Q: The target is a BRCT domain-containing protein from teleost fish: EDPYGGSTDENTDAEAEQDHPIPDLPDFLNGKHFFLYGKFPNNDRRLLLRYIVAFNGVIEDYMTEKVQFVVTSEGWHSSFEDALVDNSNLCFVKPAWIYAINERQKMLPYQPYTVVP

The starting design is a 70-residue minibinder: MSREELIKEYVELLKESAELQKYYEEVIEKLAKASNDPKKRKIFEKYLKNKKKQRKEFMKELEEYEKMLQ

The two are predicted to dock like this:
């Protein structure tokens, strides 16, 4: 990957981890693990999967302790209480959060999109 | 939009989010206090505790961004 034709000071891989000039895919959701709960109108489940993966997020097939964000169009569901027994750090969010990140092409705080009990 | 303007915009989004988080914590607290089910009450109490911890960490992030505006 690096052109070791010369020494490592041949250029400036910016201090150490700074990347190359050609941008990679957007990583707005890097390190974040998502579970898509329930029914989504129209084709929204597929769209959400596409955006989350495109932004370097991870889709979990099961409600495990790896999950950080539960995305749902249905509002607060009693099963979320059971999920909180195993993982009290969950954040419950509306799809609009992901759509807004895509529309604005930048990371946004999730709180305006929170699903509240 | 300049870098400074983008940072200012993000700082305002974080401030709004902090206020919303406080509101959501109040809702969760009321639900815990209103519950007659001890199991449900403990679930919401723990959820509330973790949301408060998350807001504290979130406020540290806000402070870091505010420093960028110096």
């Amino acid at each position: 990957e690096d052109p070791y034709g010369g020494s490592t000071d041949e250029n400036t891989d910016a201090e150490a981890e700074q990347d190359h000039p050609i941008p990679d895919l957007p990583d707005f959701l890097n390190g974040k693990h998502f579970f898509l709960y329930g029914k989504f109108p129209n084709n929204d489940r597929r769209l959400l999967l596409r955006y989350i993966v495109a932004f370097n997020g991870v889709i979990e097939d099961y409600m495990t302790e790896k999950v950080q964000f539960v995305v749902t169009s249905e509002g607060w569901h009693s099963s979320f209480e059971d999920a909180l027994v195993d993982n009290s750090n969950l954040c419950f969010v509306k799809p609009a959060w992901i759509y807004a990140i895509n529309e604005r092409q930048k990371m946004l705080p999730y709180q305006p999109y929170t699903v509240v009990p | 939009m300049s870098r400074e303007e983008l940072i200012k915009e993000y700082v305002e989004l974080l401030k709004e989010s902090a206020e919303l988080q406080k509101y959501y914590e109040e809702v969760i607290e009321k639900l815990a206090k209103a519950s007659n089910d001890p199991k449900k009450r403990k679930i919401f109490e723990k959820y509330l505790k973790n949301k408060k911890k998350q807001r504290k960490e979130f406020m540290k992030e806000l402070e870091e961004y505010e420093k960028m505006l110096q």

Where do they meet?

A: The binder's first helix lies along a target stretch from Arg104 to Pro117, mostly loop. Its second helix faces target Trp76, Leu84 and Phe92, along with polar Glu81, Ser88 and Asn89. Every residue mentioned above position 70 is the target's, and the rest are the binder's. All structures and binding outcomes here come from computation, not measurement.

Q: The first candidate swaps Val27 to Ala, Tyr47 to Phe and Phe58 to Val. Tyr47 rests against target Trp76, Leu84 and Phe92, while the other two only graze the target. Which way, if any, would binding move?

A: Downward, by prediction, so the starting design remains the baseline. Phe47 keeps those partners, but binder Leu14 loses Pro109 and Tyr24 shifts its backbone hydrogen bond from Gln111 to Val115. No single swap can be blamed.

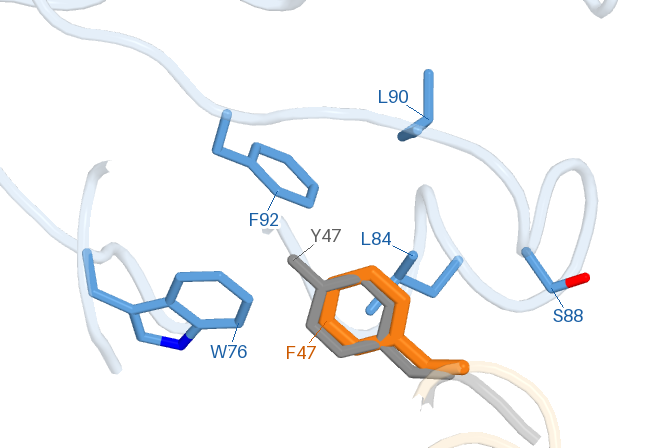
Tyr47 to Phe near Trp76, Leu84 and Phe92, with the old side chain gray, the new one orange and target residues blue. Each close-up shows one of several predicted models, with close polar atoms joined by dashes; only those that persist from model to model count as bonds in the text.

Q: Tyr24, on the first helix, bonds to the Gln111 backbone and touches Thr114 and Val116; Lys46 meets Ser88. Does the binder bind better with Tyr24 to His, Lys46 to Arg and Tyr47 to Asn?

A: No, it is predicted to bind far worse, with no reliable placement. Small, polar Asn47 probably suits the hydrophobic patch around Trp76 poorly, though the other swaps may contribute.

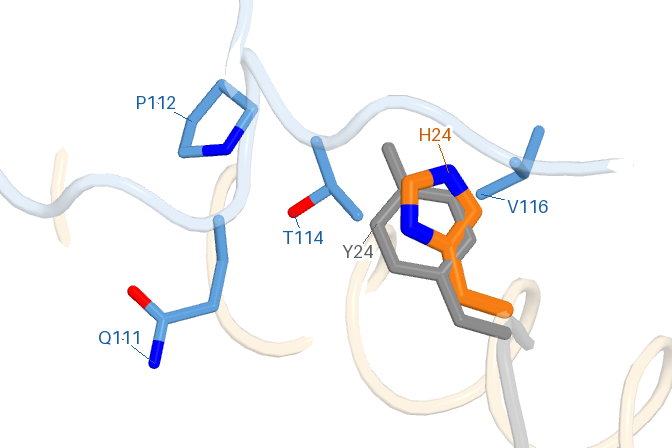
Tyr24 to His beside target Gln111, Thr114 and Val116.

Q: Gln21 touches Gln111, Lys40 forms a salt bridge with Glu81, and Lys51 brushes Leu90, Cys91 and Tyr110. Is binding enhanced by Gln21 to Lys, Lys40 to Arg and Lys51 to Val?

A: No, predicted binding is greatly diminished. Arg40 keeps the bridge and Lys21 gains a hydrogen bond to Tyr110, but Val51 makes no lasting contact and binder Tyr24 loses its bond to Gln111. Those losses may outweigh the gains.

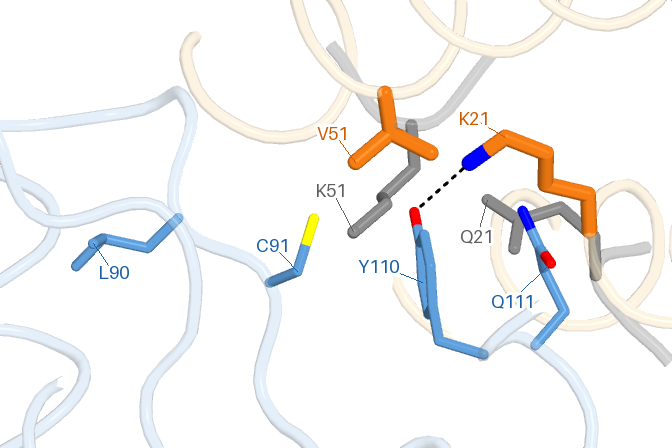
Gln21 to Lys and Lys51 to Val near target Leu90, Cys91, Tyr110 and Gln111.

Q: Suppose the swaps are Leu31 to Val, Asn50 to Leu and Lys51 to Arg. Leu31 touches Pro117, and Asn50 hydrogen-bonds to Ser88 and Asn89. What happens?

A: Computed binding decreases. Val31 still reaches Pro117 and Leu50 lies against Ser88, but leucine's side chain cannot make hydrogen bonds, a likely cost at this polar loop. Binder Gln54 also loses its bond to Asn89.

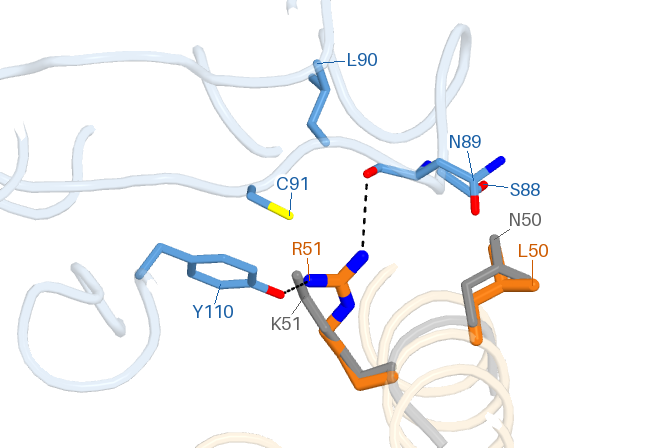
Asn50 to Leu and Lys51 to Arg near target Ser88, Asn89 and Tyr110.

Q: Glu26 has no stable target contact, while Tyr47 covers the hydrophobic patch. Does Glu26 to Ala with Tyr47 to Phe strengthen binding?

A: No, modelled binding stays about the same, and neither swap is kept. Phe47 meets the same partners, suggesting that the ring matters more than the hydroxyl.

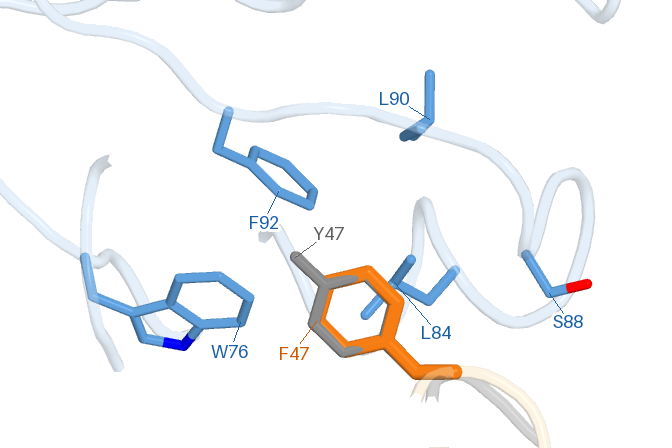
Tyr47 to Phe against target Trp76, Leu84 and Phe92.

Q: Glu9 forms salt bridges with Arg104 and Lys106, Ser17 sits against Pro109 and Gln111, and Phe44 touches Trp76, Glu81 and Pro117. Where would Glu9 to Asp, Ser17 to Leu and Phe44 to Ile move binding?

A: Sharply downward in the prediction, leaving no dependable bound structure. The shorter aspartate may fall short of its partners, and leucine may crowd the target loop.

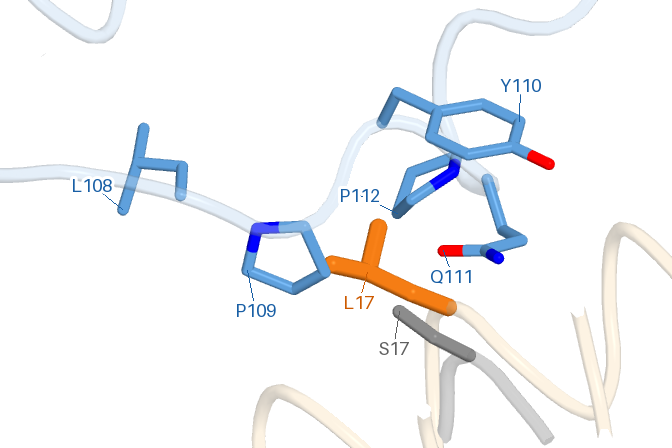
Ser17 to Leu, laid onto the baseline pose, near target Pro109 and Gln111.

Q: Leu13 leans on Pro109, and Tyr24 holds the loop at Gln111, Thr114 and Val116. Is binding better with Leu13 to Trp and Tyr24 to Asp?

A: No, it is predicted to be worse. The binder shifts: Trp13 meets Pro112 and Tyr113, Asp24 keeps only Val116, and Glu9 loses Lys106. Bulky tryptophan may push the first helix out of position.

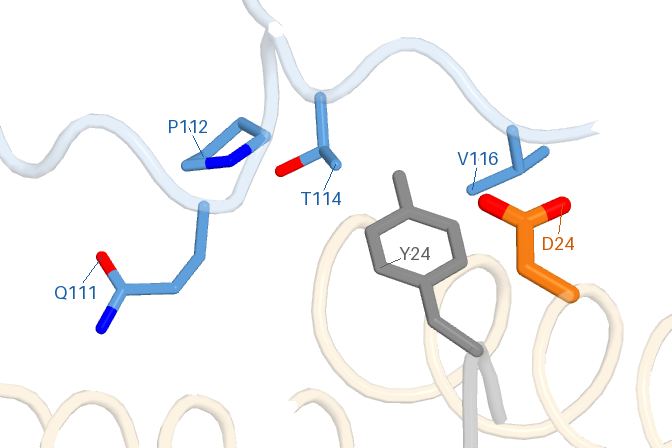
Tyr24 to Asp beside target Gln111, Thr114 and Val116.

Q: On the second helix, Lys40 pairs with Glu81, Ile43 touches Glu81, Leu84 and Val85, and Phe58 skims Pro109 and Gln111. Do Lys40 to Ile, Ile43 to Val and Phe58 to Ser enhance binding?

A: No, computed binding is diminished. Ile40 cannot form the salt bridge, Val43 misses Val85, and Ser58 has no steady partner. Lost charge pairing and hydrophobic contact could both matter.

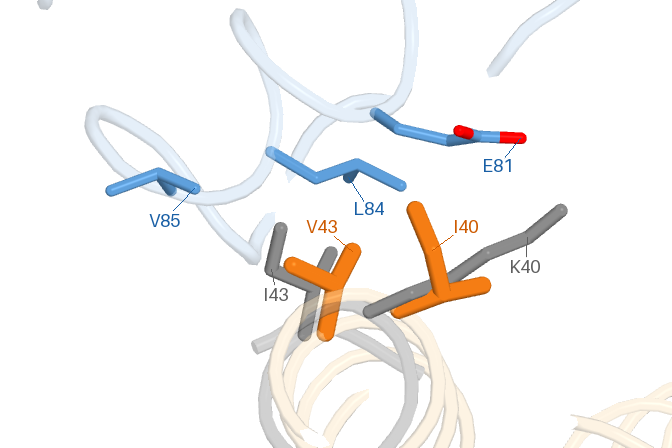
Ile43 to Val and Lys40 to Ile facing target Glu81, Leu84 and Val85.

Q: What happens with Lys40 to Phe and Tyr47 to Val, which replace the partner of Glu81 and the ring on the hydrophobic patch?

A: Predicted binding decreases steeply, and the binder's placement becomes uncertain. Phenylalanine offers no charge, and valine is probably too short to cover the patch.

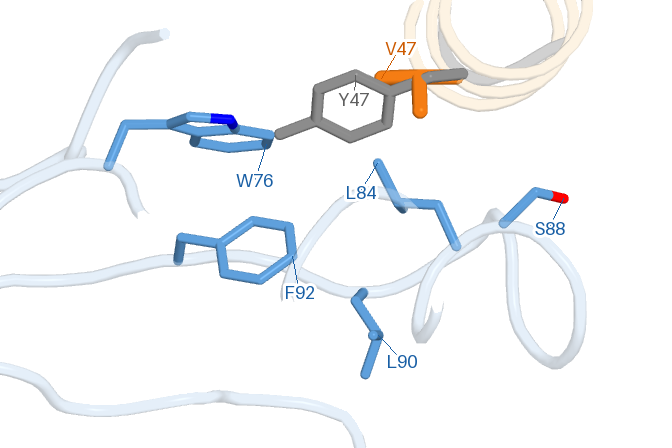
Tyr47 to Val, laid onto the baseline pose, near target Trp76, Leu84 and Phe92.

Q: Leu20 lies against Gln111 and Pro112, a helical turn from Tyr24 and its backbone bond. Do Leu20 to Ala, Tyr24 to Thr and Tyr47 to Phe strengthen binding?

A: Yes, they strengthen predicted binding, and this candidate becomes the baseline. Ala20 and Phe47 keep their predecessors' partners, while Thr24 only grazes Thr114 and Val116. Binder Leu13 gains Leu108, Tyr23 gains Val116, and Ile28 gains Pro117, though some other contacts lapse. Smaller side chains may let the first helix settle against the loop, but no swap is tested alone.

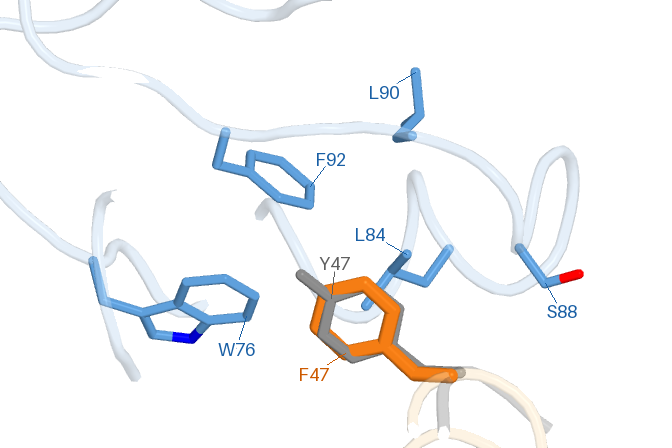
Tyr47 to Phe among target Trp76, Leu84 and Phe92.

Q: Ser17 still sits against Pro109 and Gln111, and Lys46 against Ser88. In what direction would Ser17 to Trp and Lys46 to Gln move binding?

A: Far downward, as modelled, with no trustworthy pose. Like the earlier leucine candidate, this suggests little room at position 17.

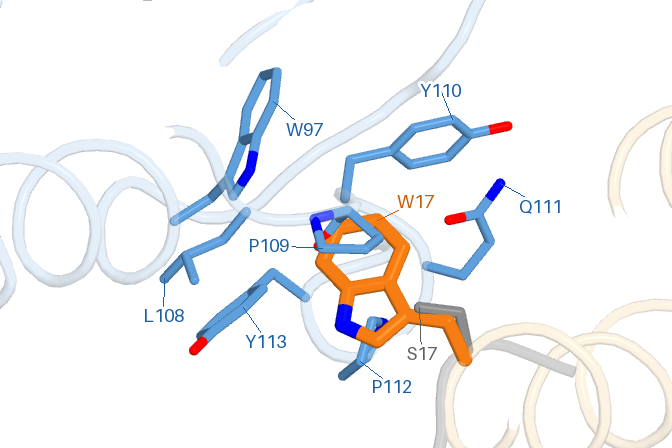
Ser17 to Trp, laid onto the baseline pose, near target Pro109, Tyr110 and Gln111.

Q: Leu13 now touches Leu108 and Pro109, Val27 meets Val116, and Ile43 meets Leu84 and Val85. Does the binder do better with Leu13 to Thr, Val27 to Tyr and Ile43 to Lys?

A: No, predicted binding is far worse, and no clear arrangement emerges. Threonine and lysine put polar groups against hydrophobic surfaces, which may loosen both helices, and tyrosine may be too large.

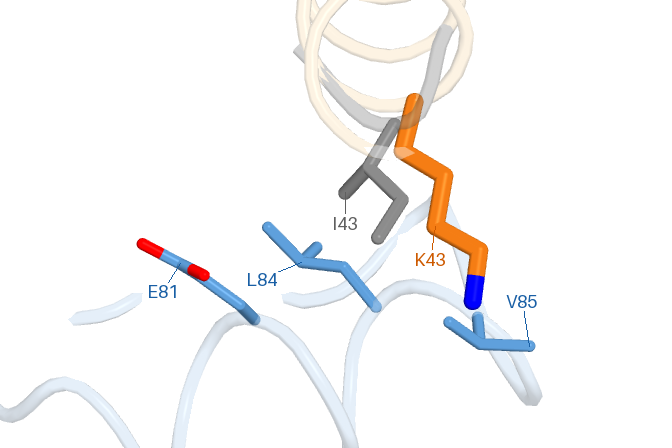
Ile43 to Lys, laid onto the baseline pose, near target Glu81, Leu84 and Val85.

Q: Tyr23 rests on Val116, and Ile43 spans Leu84 and Val85. Is binding enhanced by Tyr23 to Trp and Ile43 to Ala?

A: No, it is greatly diminished in the prediction. Trp23 hardly reaches Val116, Ala43 keeps only Val85, and binder Phe47 loses Trp76. Leu13 and Val27 lose contacts too, so the fit seems to suffer along both helices.

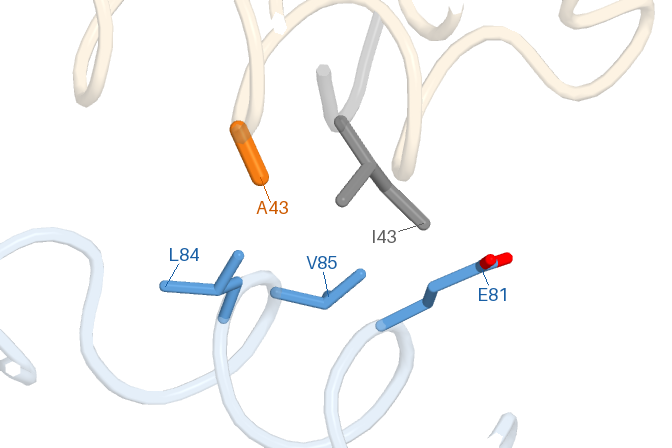
Ile43 to Ala facing target Glu81, Leu84 and Val85.

Q: Take Ser17 to Ala and Phe58 to Val. Both old residues touch Gln111 in this baseline, and Ser17 also meets Pro109. What happens to binding?

A: Predicted binding increases, and both swaps join the baseline. Ala17 keeps the same partners, while Val58 only brushes Gln111. The contacts do not explain the gain, though alanine favors helices and may suit a snug spot beside proline.

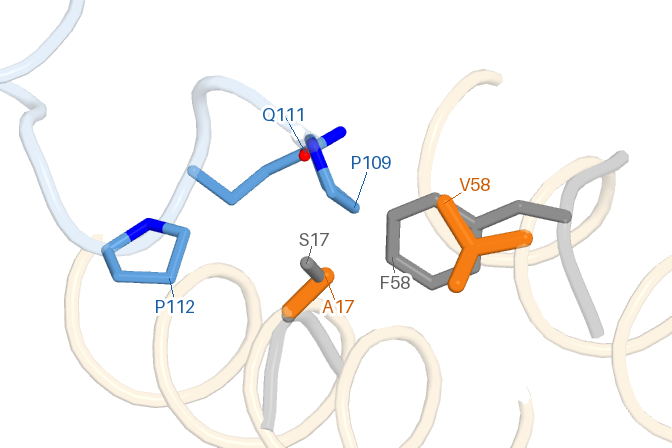
Ser17 to Ala and Phe58 to Val near target Pro109, Gln111 and Pro112.

Q: Leu31 sits on Pro117, and Lys40 pairs with Glu81. Do Leu31 to Ala and Lys40 to Arg strengthen binding?

A: No, computed binding stays about the same, so the baseline stands. Arg40 preserves the salt bridge. Ala31 scarcely reaches Pro117, but binder Phe44 picks up that contact, perhaps compensating.

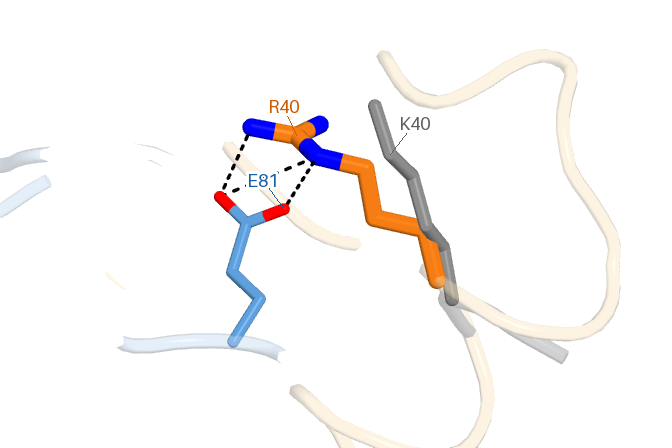
Lys40 to Arg beside target Glu81.

Q: Gln54 now hydrogen-bonds to Tyr110, with Lys40 still on Glu81 and Phe47 on the patch. Which way would Lys40 to Glu, Phe47 to Leu and Gln54 to Leu move binding?

A: Downward, by prediction. Glu40 puts a negative charge beside Glu81, Leu47 retains only Leu84, and Tyr110 loses its bonds to binder positions 51 and 54. Any of these could contribute.

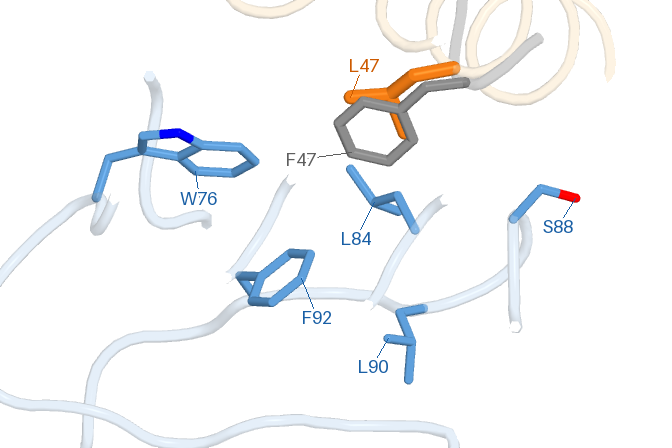
Phe47 to Leu near target Trp76, Leu84 and Phe92.

Q: Ala17 touches Pro109 and Gln111, Ala34 has no regular partner, and Phe47 covers the patch. Is binding better with Ala17 to Gly, Ala34 to Ser and Phe47 to Tyr?

A: No, it is predicted to be about the same, and the baseline is unchanged. Gly17 touches the loop only lightly, while Tyr47 covers the same patch, again suggesting that either ring serves.

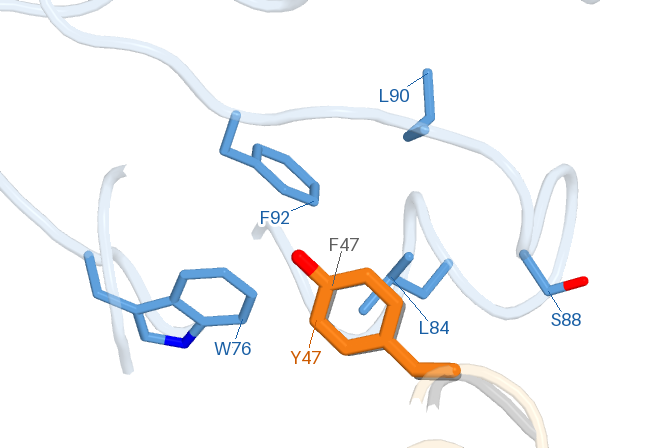
Phe47 to Tyr against target Trp76, Leu84 and Phe92.

Q: Met1, at the binder's tip, makes no lasting contact, and Phe44 now rests only on Glu81. Do Met1 to Gln and Phe44 to Leu enhance binding?

A: No, modelled binding is essentially unaltered, and neither is kept. Leu44 has no steady partner, while binder Lys51 gains a bond to the Leu90 backbone. The ring at 44 appears dispensable here.

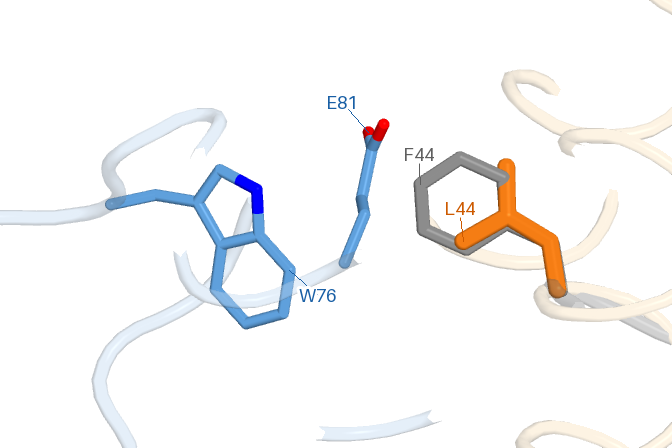
Phe44 to Leu near target Trp76 and Glu81.

Q: Glu9 pairs with Arg104 and Lys106, Asn50 bonds to Ser88 and Asn89, and Lys51 bonds to Tyr110. What happens with Glu9 to Met, Asn50 to Ser and Lys51 to Asp?

A: Predicted binding decreases greatly, with no convincing pose. Methionine cannot form the salt bridges, and the shorter residues at 50 and 51 may miss their hydrogen bonds.

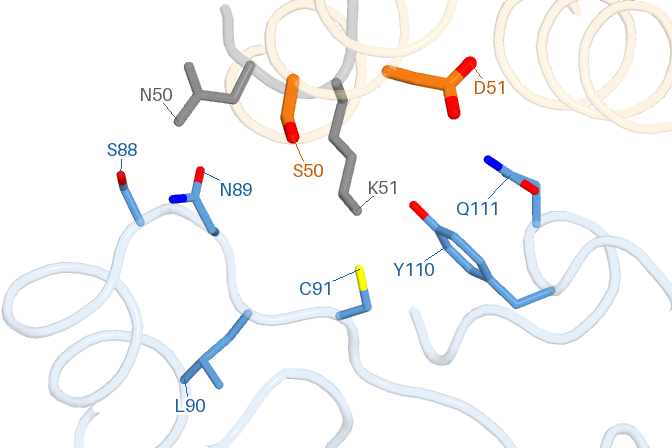
Asn50 to Ser and Lys51 to Asp near target Ser88, Asn89 and Tyr110.

Q: Which design comes out best overall?

A: The one carrying Ser17 to Ala, Leu20 to Ala, Tyr24 to Thr, Tyr47 to Phe and Phe58 to Val. It is predicted to bind far better than the start, with a confidently modelled interface: MSREELIKEYVELLKEAAEAQKYTEEVIEKLAKASNDPKKRKIFEKFLKNKKKQRKEVMKELEEYEKMLQ

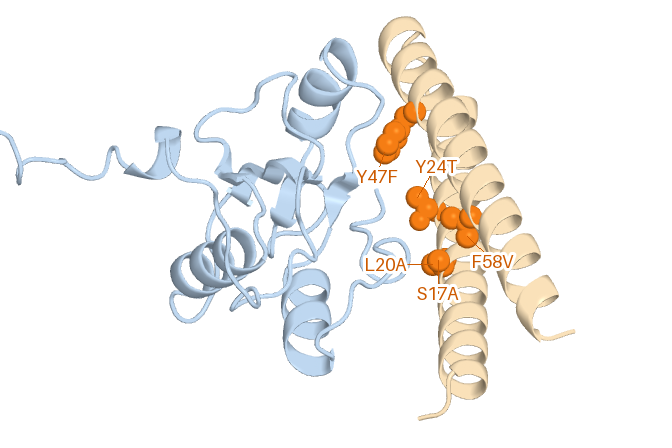
The final complex, with the target pale blue, the binder pale orange and side chains that differ from the start as orange spheres.

Q: So what does this target want from a binder?

A: The swaps come in groups, so each position's role is inferred. On the first helix, the predictions favor small residues at 17, 20 and 24 against the target loop. Around them, Leu13 meets Leu108 and Pro109, while Tyr23, Val27 and Ile28 cover Val116 and Pro117. On the second helix, they favor Phe or Tyr at 47 over Trp76, Leu84 and Phe92, with Ile43 spanning Leu84 and Val85.

The favored polar partners are Glu9 for Arg104 and Lys106, Lys or Arg at 40 for Glu81, Asn50 for Ser88 and Asn89, and Lys51 and Gln54 for Tyr110. The predictions argue against bulk at 17, a smaller or charged residue at 43, losing the ring at 47, and giving up those salt bridges and hydrogen bonds.